Designing a nanobody against a glyoxalase-family protein

The target is a glyoxalase/fosfomycin resistance/dioxygenase domain-containing protein from Bacillota.

Target sequence: MILGVHHISFIVSSEKCVEFYKILGFTEFYRKERAYDLIILLEGYGIQLELFVDPRHPKRAEAMDEPLGLRHMAFKVANIECEIERLSNACNLQLDHELQVDKISADWIGERYVFIRDLDGNVVELHE

Starting nanobody, numbered sequentially like the target: EVQLVESGGGLVQAGGSLRLSCVASGITVSDRRMAWYRQPPGNERDWVATIGTLGTDYADSVKGRFTVSRDNAKNTLYLQMNSLEPEDTATYYCWDFWDAIWGQGTLVTVSS

The predicted pose of the binder on its target:
């Protein structure tokens, strides 16, 4: 019997990108230095993130084509404008990074959402 | 602003030695997990050596021939390359695991 989602795993280029996910509200509980990369495990919101810090991987192709596969994670939030403000301030202060925030839109059934991006350009959705 | 500037590359005969330097600004190299990568002509960037809190590690192809080190007074990361082989020909880059910025690299050419 499947009991739920245990973790989501992805590759990031830097430890600063890992800190972005901590600003989203995840907490680091494990890290392992390997010769050629760094593995960091975060937990929050009933799931784990398994992040590989490895700069050898190419950036996602920008805008020309979306590859087949997973598009993004979406997080449920109480209020989009409040989260944008909190995240923008924290990213600027802690990471010297200006948060990329798209236009707030309505989804297929009329609920509000917005796309933001991590430091590597990976899409994260905030959804009310 | 963080900057990493590689230097010390050049043309060297097989069996020779070179020492590469990576001068850092905006960070303190002794506080960081850092690495050397290389990109052979027409190929992907490959890992060479890492220096971190638990010591050093090397790719199998360079183990015993290359040594990574730091000079805290000069805020500089080094890669000492001995017994060079033509297969070591590449552009060499230093890397700070905190940042996502690559420098311009330094070209090493090993002639037979």
């Amino acid at each position: 019997m499947i009991l739920g989602v245990h973790h989501i795993s992805f590759i990031v280029s830097s430890e600063k990108c890992v800190e972005f996910y901590k600003i989203l509200g995840f907490t680091e509980f494990y890290r392992k230095e390997r010769a050629y990369d760094l593995i960091i495990l975060l937990e929050g919101y009933g799931i784990q993130l398994e992040l590989f810090v490895d700069p050898r991987h190419p950036k996602r192709a920008e805008a020309m084509d979306e590859p087949l596969g997973l598009r993004h994670m979406a997080f449920k939030v109480a209020n989009i404008e409040c989260e944008i403000e909190r995240l923008s301030n924290a990213c600027n202060l802690q990471l010297d990074h200006e948060l990329q925030v798209d236009k707030i839109s309505a989804d297929w059934i009329g609920e509000r959402y917005v796309f933001i991006r991590d430091l590597d350009g990976n899409v994260v959705e905030l959804h009310e | 602003e963080v900057q990493l500037v590689e230097s010390g590359g050049g043309l060297v005969q097989a069996g020779g030695s070179l020492r590469l330097s990576c001068v850092a600004s905006g960070i303190t190299v002794s506080d960081r997990r850092m690495a050397w990568y290389r990109q052979p002509p027409g190929n992907e960037r490959d890992w060479v050596a890492t220096i971190g809190t638990l010591g050093t590690d090397y790719a199998d192809s360079v183990k015993g021939r290359f040594t990574v080190s730091r000079d805290n007074a000069k805020n500089t990361l080094y890669l000492q390359m001995n017994s060079l082989e033509p297969e070591d020909t590449a552009t060499y880059y230093c890397w700070d695991f905190w940042d996502a910025i690559w420098g311009q690299g330094t070209l090493v050419t090993v002639s037979s």

All structures and effects on binding described here are estimates from computer modelling, not measurements.

The first variant edits the binder at Thr50→Asp/Phe97→Lys, and its predicted affinity decreases relative to the starting design, which serves as the reference. The edits put an acid in CDR2 and replace a CDR3 aromatic ring with a positive charge. Neither design docks convincingly, so contacts cannot explain the difference.

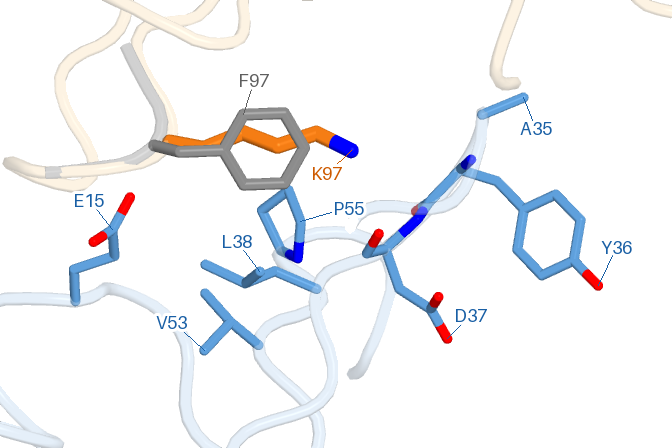
Phe97→Lys near target Glu15, Tyr36 and Pro55, with the old side chain in gray, the new one in orange and target residues in blue. The close-ups each come from a single predicted structure, whose polar contacts are dashed; some don't hold up in repeat predictions, and the text doesn't count them.

The Thr53→Asn/Phe97→Asn variant shows poorer predicted binding. Small polar amides now occupy a position in CDR2 and another in CDR3. Again there is no reliable complex to interpret, and the starting design remains the reference.

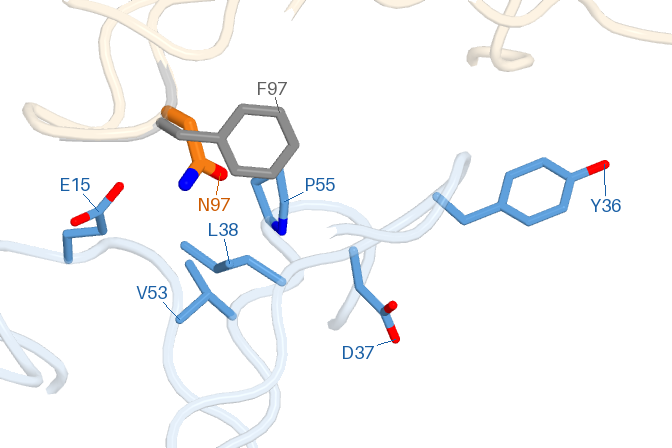
Phe97→Asn near target Glu15, Tyr36 and Pro55.

With Arg33→Lys/Leu54→Thr in place, the target is predicted to be engaged better than by the reference. A credible pose emerges, in which binder Lys33, in CDR1, lies against target Glu33 and Leu38 and hydrogen bonds to the backbone of target Arg34. Binder Thr54, in CDR2, only grazes target Glu33. Lysine keeps the positive charge in a slimmer side chain, which may fit this acidic spot more easily, although either edit could be responsible. Both are carried forward.

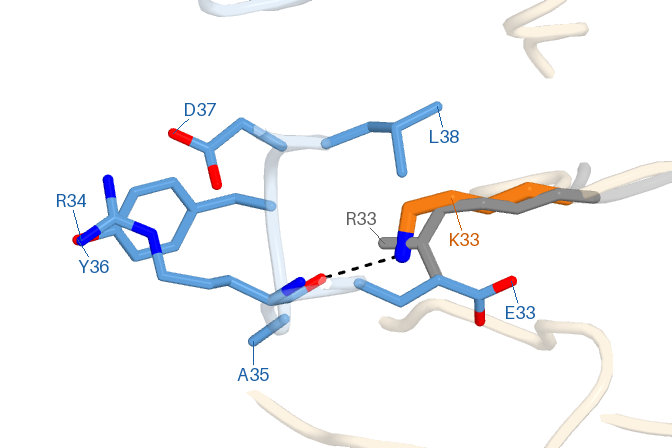
Arg33→Lys near target Glu33, Arg34 and Leu38.

Next comes Asp57→Met/Trp98→Leu, and modelled binding drops sharply. In the reference, binder Asp57 in CDR2 rests on target Ala35. Binder Trp98 in CDR3 covers target Glu15, Lys16 and Glu19 and makes a main-chain hydrogen bond with Lys16. The variant has no dependable pose, perhaps because purely nonpolar replacements suit these surroundings poorly, and it is set aside.

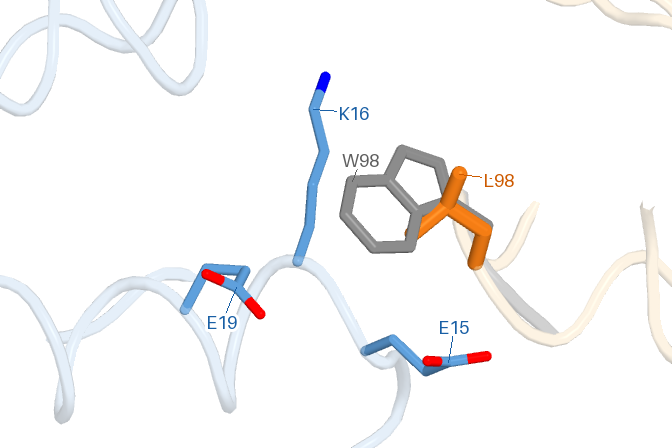
Trp98→Leu near target Glu15, Lys16 and Glu19.

Thr53→Trp/Phe97→Tyr/Trp98→Arg leaves predicted affinity about as it is. Binder Trp53 trades threonine's side-chain hydrogen bond to target Glu33 for packing. Binder Tyr97 adds a hydrogen bond to the backbone of target Tyr36 but loses contact with Asp37. Binder Arg98 makes main-chain bonds to target Glu15 and Lys16 while covering less surface than tryptophan.

Elsewhere, binder Lys33 and Thr54 gain polar bonds to target Glu33, while binder Trp47 loses a hydrogen bond to target Ala35 and binder Asp99 loses a salt bridge to target Lys16. Gains and losses may cancel, and the reference is unchanged.

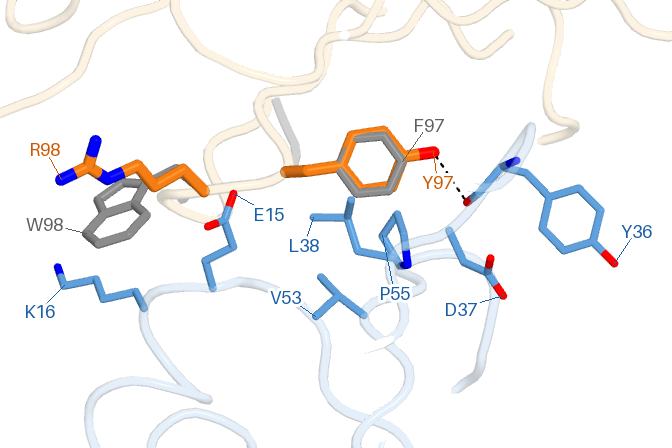
Phe97→Tyr and Trp98→Arg near target Glu15, Lys16, Tyr36 and Pro55.

Following Phe97→Tyr/Ala100→Gly, predicted affinity increases. Binder Tyr97 keeps phenylalanine's packing on target Tyr36, Asp37 and Pro55 and its main-chain bond to Glu15, and adds the hydrogen bond to the Tyr36 backbone. Farther along CDR3, Gly100 only brushes target Ser13 and Ser14, where alanine packed. A hydroxyl added to an already well-seated ring is an attractive explanation, but glycine's flexibility may also help. This variant becomes the reference.

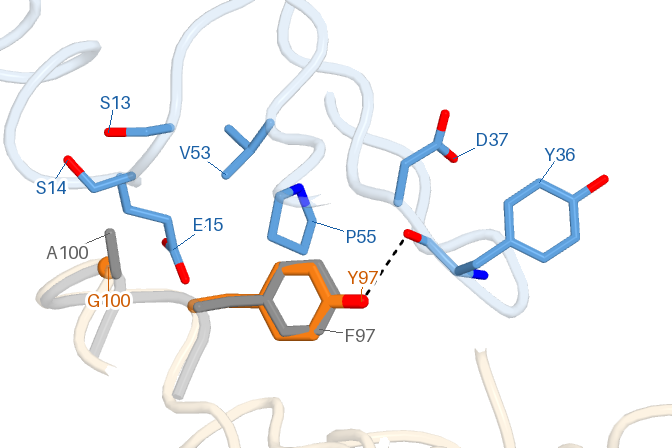
Phe97→Tyr and Ala100→Gly near target Ser13, Ser14, Tyr36 and Pro55.

The Lys33→Arg/Trp95→Ser variant shows much poorer predicted binding. It no longer docks reliably, whereas the reference sets binder Lys33 against target Glu33 and Arg34, and binder Trp95, in CDR3, against target Pro55. Aromatic rings pack well on proline, and serine offers no comparable surface. Arg33 was also present in the early designs that lacked a clear pose, so both edits are suspect, and neither is kept.

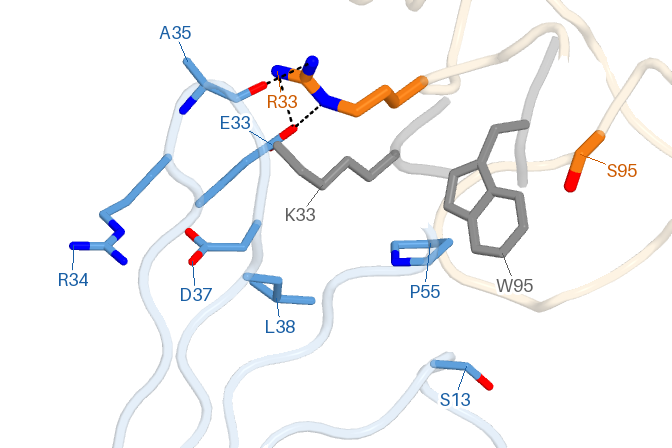
Lys33→Arg and Trp95→Ser near target Glu33, Arg34 and Pro55.

With Thr50→Ala/Trp98→Arg, the modelled binder engages the target better than the reference does. Binder Ala50 gives up threonine's hydrogen bond to the backbone of target Ala35, and binder Lys33 now bonds to that backbone. Binder Arg98 retains the main-chain bonds to target Glu15 and Lys16 but packs only on Glu15, and binder Asp99 loses its salt bridge to Lys16.

These contacts do not readily explain the gain. Arginine's charge may complement the nearby target glutamates, or alanine may leave room for Lys33. Both edits enter the reference.

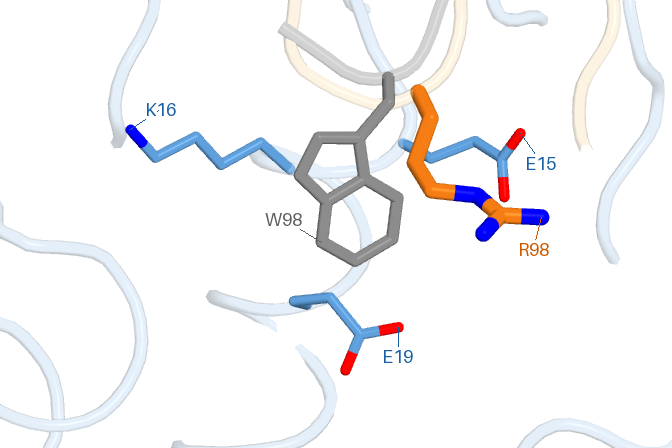
Trp98→Arg near target Glu15, Lys16 and Glu19.

On trying Tyr97→Lys/Arg98→His, computed binding falls steeply. These two binder positions hold CDR3 against the main chain of target Glu15 and Lys16, with the tyrosine also anchored on target Tyr36. No trustworthy pose survives. Main-chain bonds are possible with either replacement, so the original side chains probably help to position the loop. The reference stands.

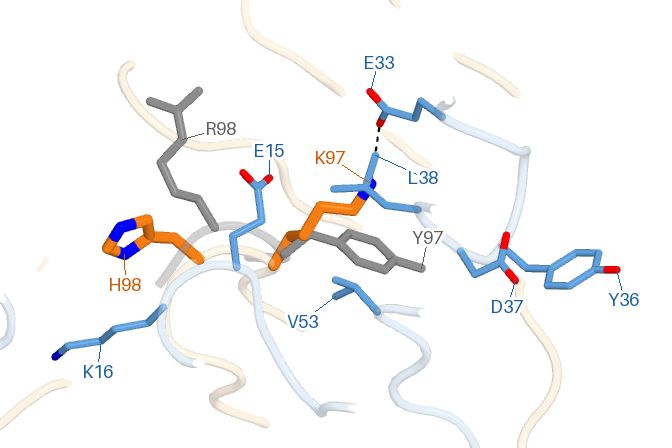
Tyr97→Lys and Arg98→His near target Glu15, Lys16 and Tyr36.

Tyr97→Ala/Gly100→Ser greatly weakens predicted affinity. Binder Ala97 keeps the main-chain bond to target Glu15 but loses both the packing and the hydrogen bond at target Tyr36, and binder Arg98 no longer packs on Glu15. Binder Ser100 makes more contact than glycine, lying against target Ser13 and Ser14 and bonding to the Ser13 backbone. These additions apparently cannot replace the ring, and the variant is discarded.

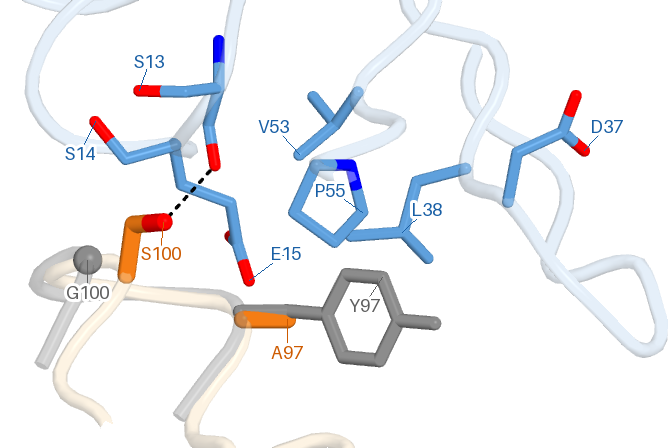
Tyr97→Ala and Gly100→Ser near target Ser13, Ser14, Glu15 and Pro55.

After Tyr97→Arg/Asp99→Phe, predicted affinity decreases greatly. Binder Asp99, in CDR3, had only slight contact with target Ser14 and Lys16, while Tyr97 was firmly seated on target Tyr36. The variant has no credible pose. Losing the tyrosine is a likely cause, though a phenyl ring beside polar target residues may contribute. Neither edit is retained.

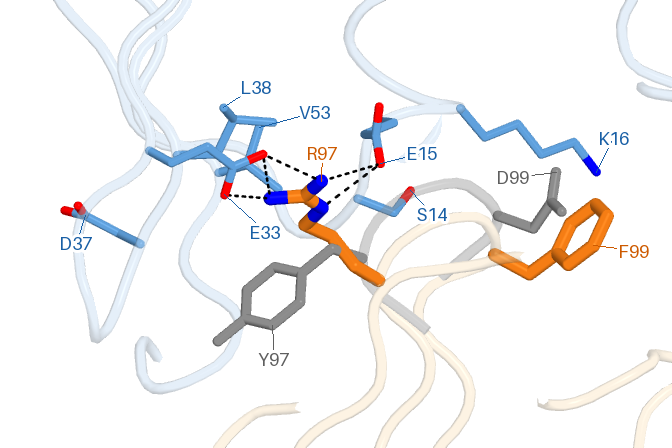
Tyr97→Arg and Asp99→Phe near target Ser14, Glu15, Lys16 and Glu33.

The Arg98→Leu/Gly100→His variant also shows far poorer predicted binding. Binder Arg98 lay along target Glu15 and Gly100 just reached target Ser14, but the new complex is too uncertain to assign contacts. Leucine at 98 again accompanies a lost pose, suggesting a poor match to this charged patch, although histidine could also crowd the space left by glycine. The reference stays.

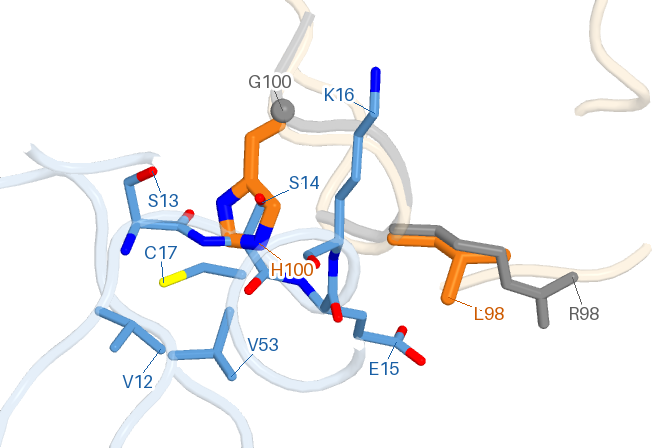
Arg98→Leu and Gly100→His near target Ser13, Ser14, Glu15 and Lys16, with the variant laid onto the reference's pose.

With Thr53→Trp/Thr56→Ile/Trp95→Phe in place, predicted engagement of the target is better than in the reference. Binder Trp53 loses threonine's side-chain hydrogen bond to target Glu33, keeps the main-chain one, and spreads over target Arg31 and Glu33. Binder Lys33 gains packing and a salt bridge at target Glu33 while leaving Asp37, and binder Thr54 adds a main-chain bond to Glu33.

Binder Phe95 packs on target Pro55 as tryptophan did, and CDR2 position 56 makes no consistent contact before or after. A closer grip on the target strand bearing Glu33 is a plausible explanation, but Trp53 also appeared in a variant with no net gain and cannot take sole credit. All three edits are carried forward.

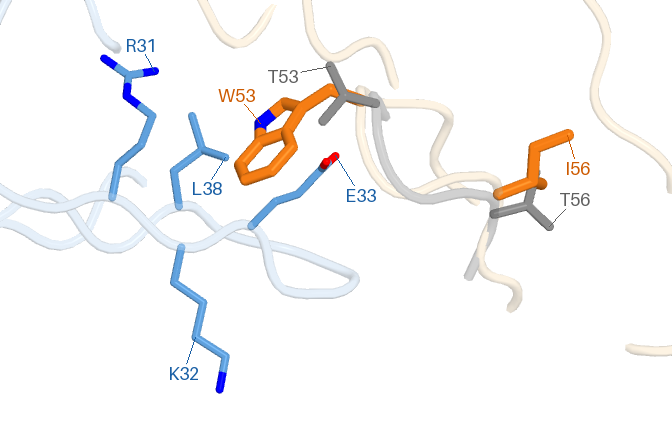
Thr53→Trp and Thr56→Ile near target Arg31, Lys32 and Glu33.

When Gly52→Val/Tyr97→Trp is tried, modelled binding drops heavily. Binder Gly52, in CDR2, sat at the edge of target Glu33, and Tyr97 contacted target Tyr36 and Pro55. With both enlarged, the binder finds no convincing pose. Valine may distort CDR2, or tryptophan may fit the tyrosine's site poorly despite being aromatic. The edits are dropped.

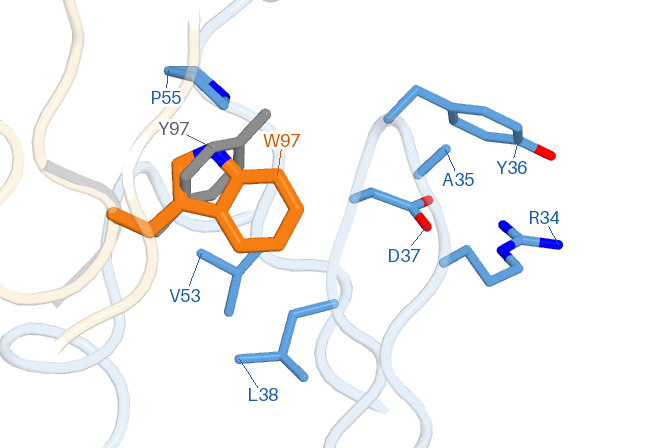
Tyr97→Trp near target Tyr36, Asp37 and Pro55.

Asp57→Glu/Tyr97→Val markedly weakens predicted affinity. Binder Glu57 rests on target Ala35 as aspartate did, but Val97 keeps only the main-chain bond to target Glu15, losing Tyr36 and Pro55. Binder Asp46 gains a salt bridge to target Arg56, and binder Trp47 replaces Lys33 in bonding to the target Ala35 backbone. The contact losses center on position 97, suggesting that a short hydrophobic group cannot substitute for the ring. The reference is retained.

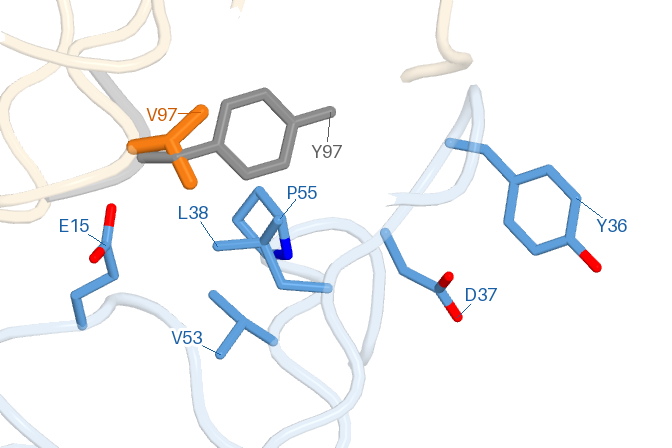
Tyr97→Val near target Glu15, Tyr36 and Pro55.

Following Thr54→Lys/Tyr97→Arg, predicted affinity decreases sharply. Binder Arg97 forms salt bridges with target Glu15 and Glu33 and packs on Leu38 and Val53, but abandons Tyr36 and Pro55. Binder Asp46 again pairs with target Arg56. Meanwhile, binder Lys54 loses threonine's hydrogen bonds to target Glu33, and binder Lys33 loses its packing there and its bonds to the target Arg34 and Ala35 backbone. The new charge pairs apparently do not repay the disrupted network, and the variant is not kept.

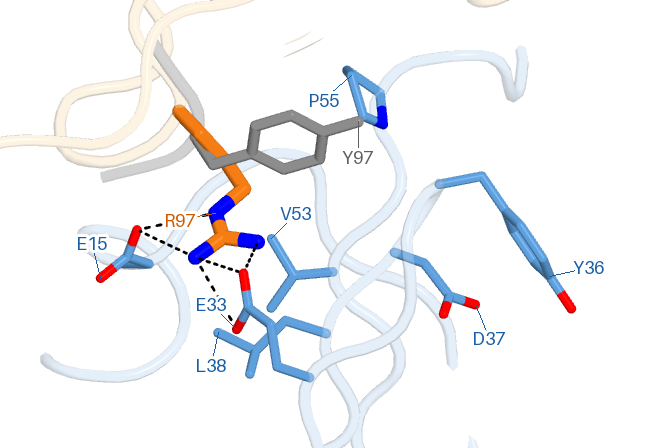
Tyr97→Arg near target Glu15, Glu33, Leu38 and Val53.

The best design overall is therefore the reference established by Thr53→Trp/Thr56→Ile/Trp95→Phe, which also carries Lys33, Ala50, Thr54, Tyr97, Arg98 and Gly100. It is predicted to bind far better than the starting nanobody, with a confidently modelled interface.

Final sequence: EVQLVESGGGLVQAGGSLRLSCVASGITVSDRKMAWYRQPPGNERDWVAAIGWTGIDYADSVKGRFTVSRDNAKNTLYLQMNSLEPEDTATYYCFDYRDGIWGQGTLVTVSS

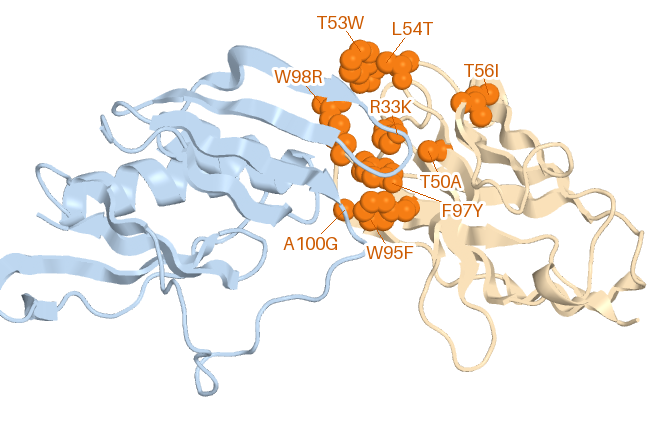
The final complex, with the target in pale blue, the binder in pale orange and side chains that differ from the start as orange spheres.

The predictions favor a binder that holds three parts of this target, although the edits came in groups and individual preferences remain inferences. Along target Arg31 to Leu38, they favor binder Lys33 to pair with Glu33 and bond to the adjoining backbone, a broad ring at 53, and a small hydrogen-bonding threonine at 54. Target Ala35 is met by binder Trp47 and Asp57.

Around target Tyr36 and Pro55, the predictions favor aromatic side chains. Binder Tyr97 supplies both a ring and a hydroxyl, and phenylalanine or tryptophan serves at 95, supported on Pro55 by the binder's framework residues Tyr37 and Trp102. At target Glu15 and Lys16, they favor main-chain bonds from binder positions 97 and 98, with arginine or tryptophan at 98 and a small residue at 100.

The substitutions to avoid, judging from the variants that contain them, are anything but tyrosine or phenylalanine at binder position 97, leucine or histidine at 98, serine at 95, arginine at 33, lysine at 54, and added bulk at 52 or 100. The predictions favor preserving ring packing and backbone hydrogen bonds over adding salt bridges at their expense.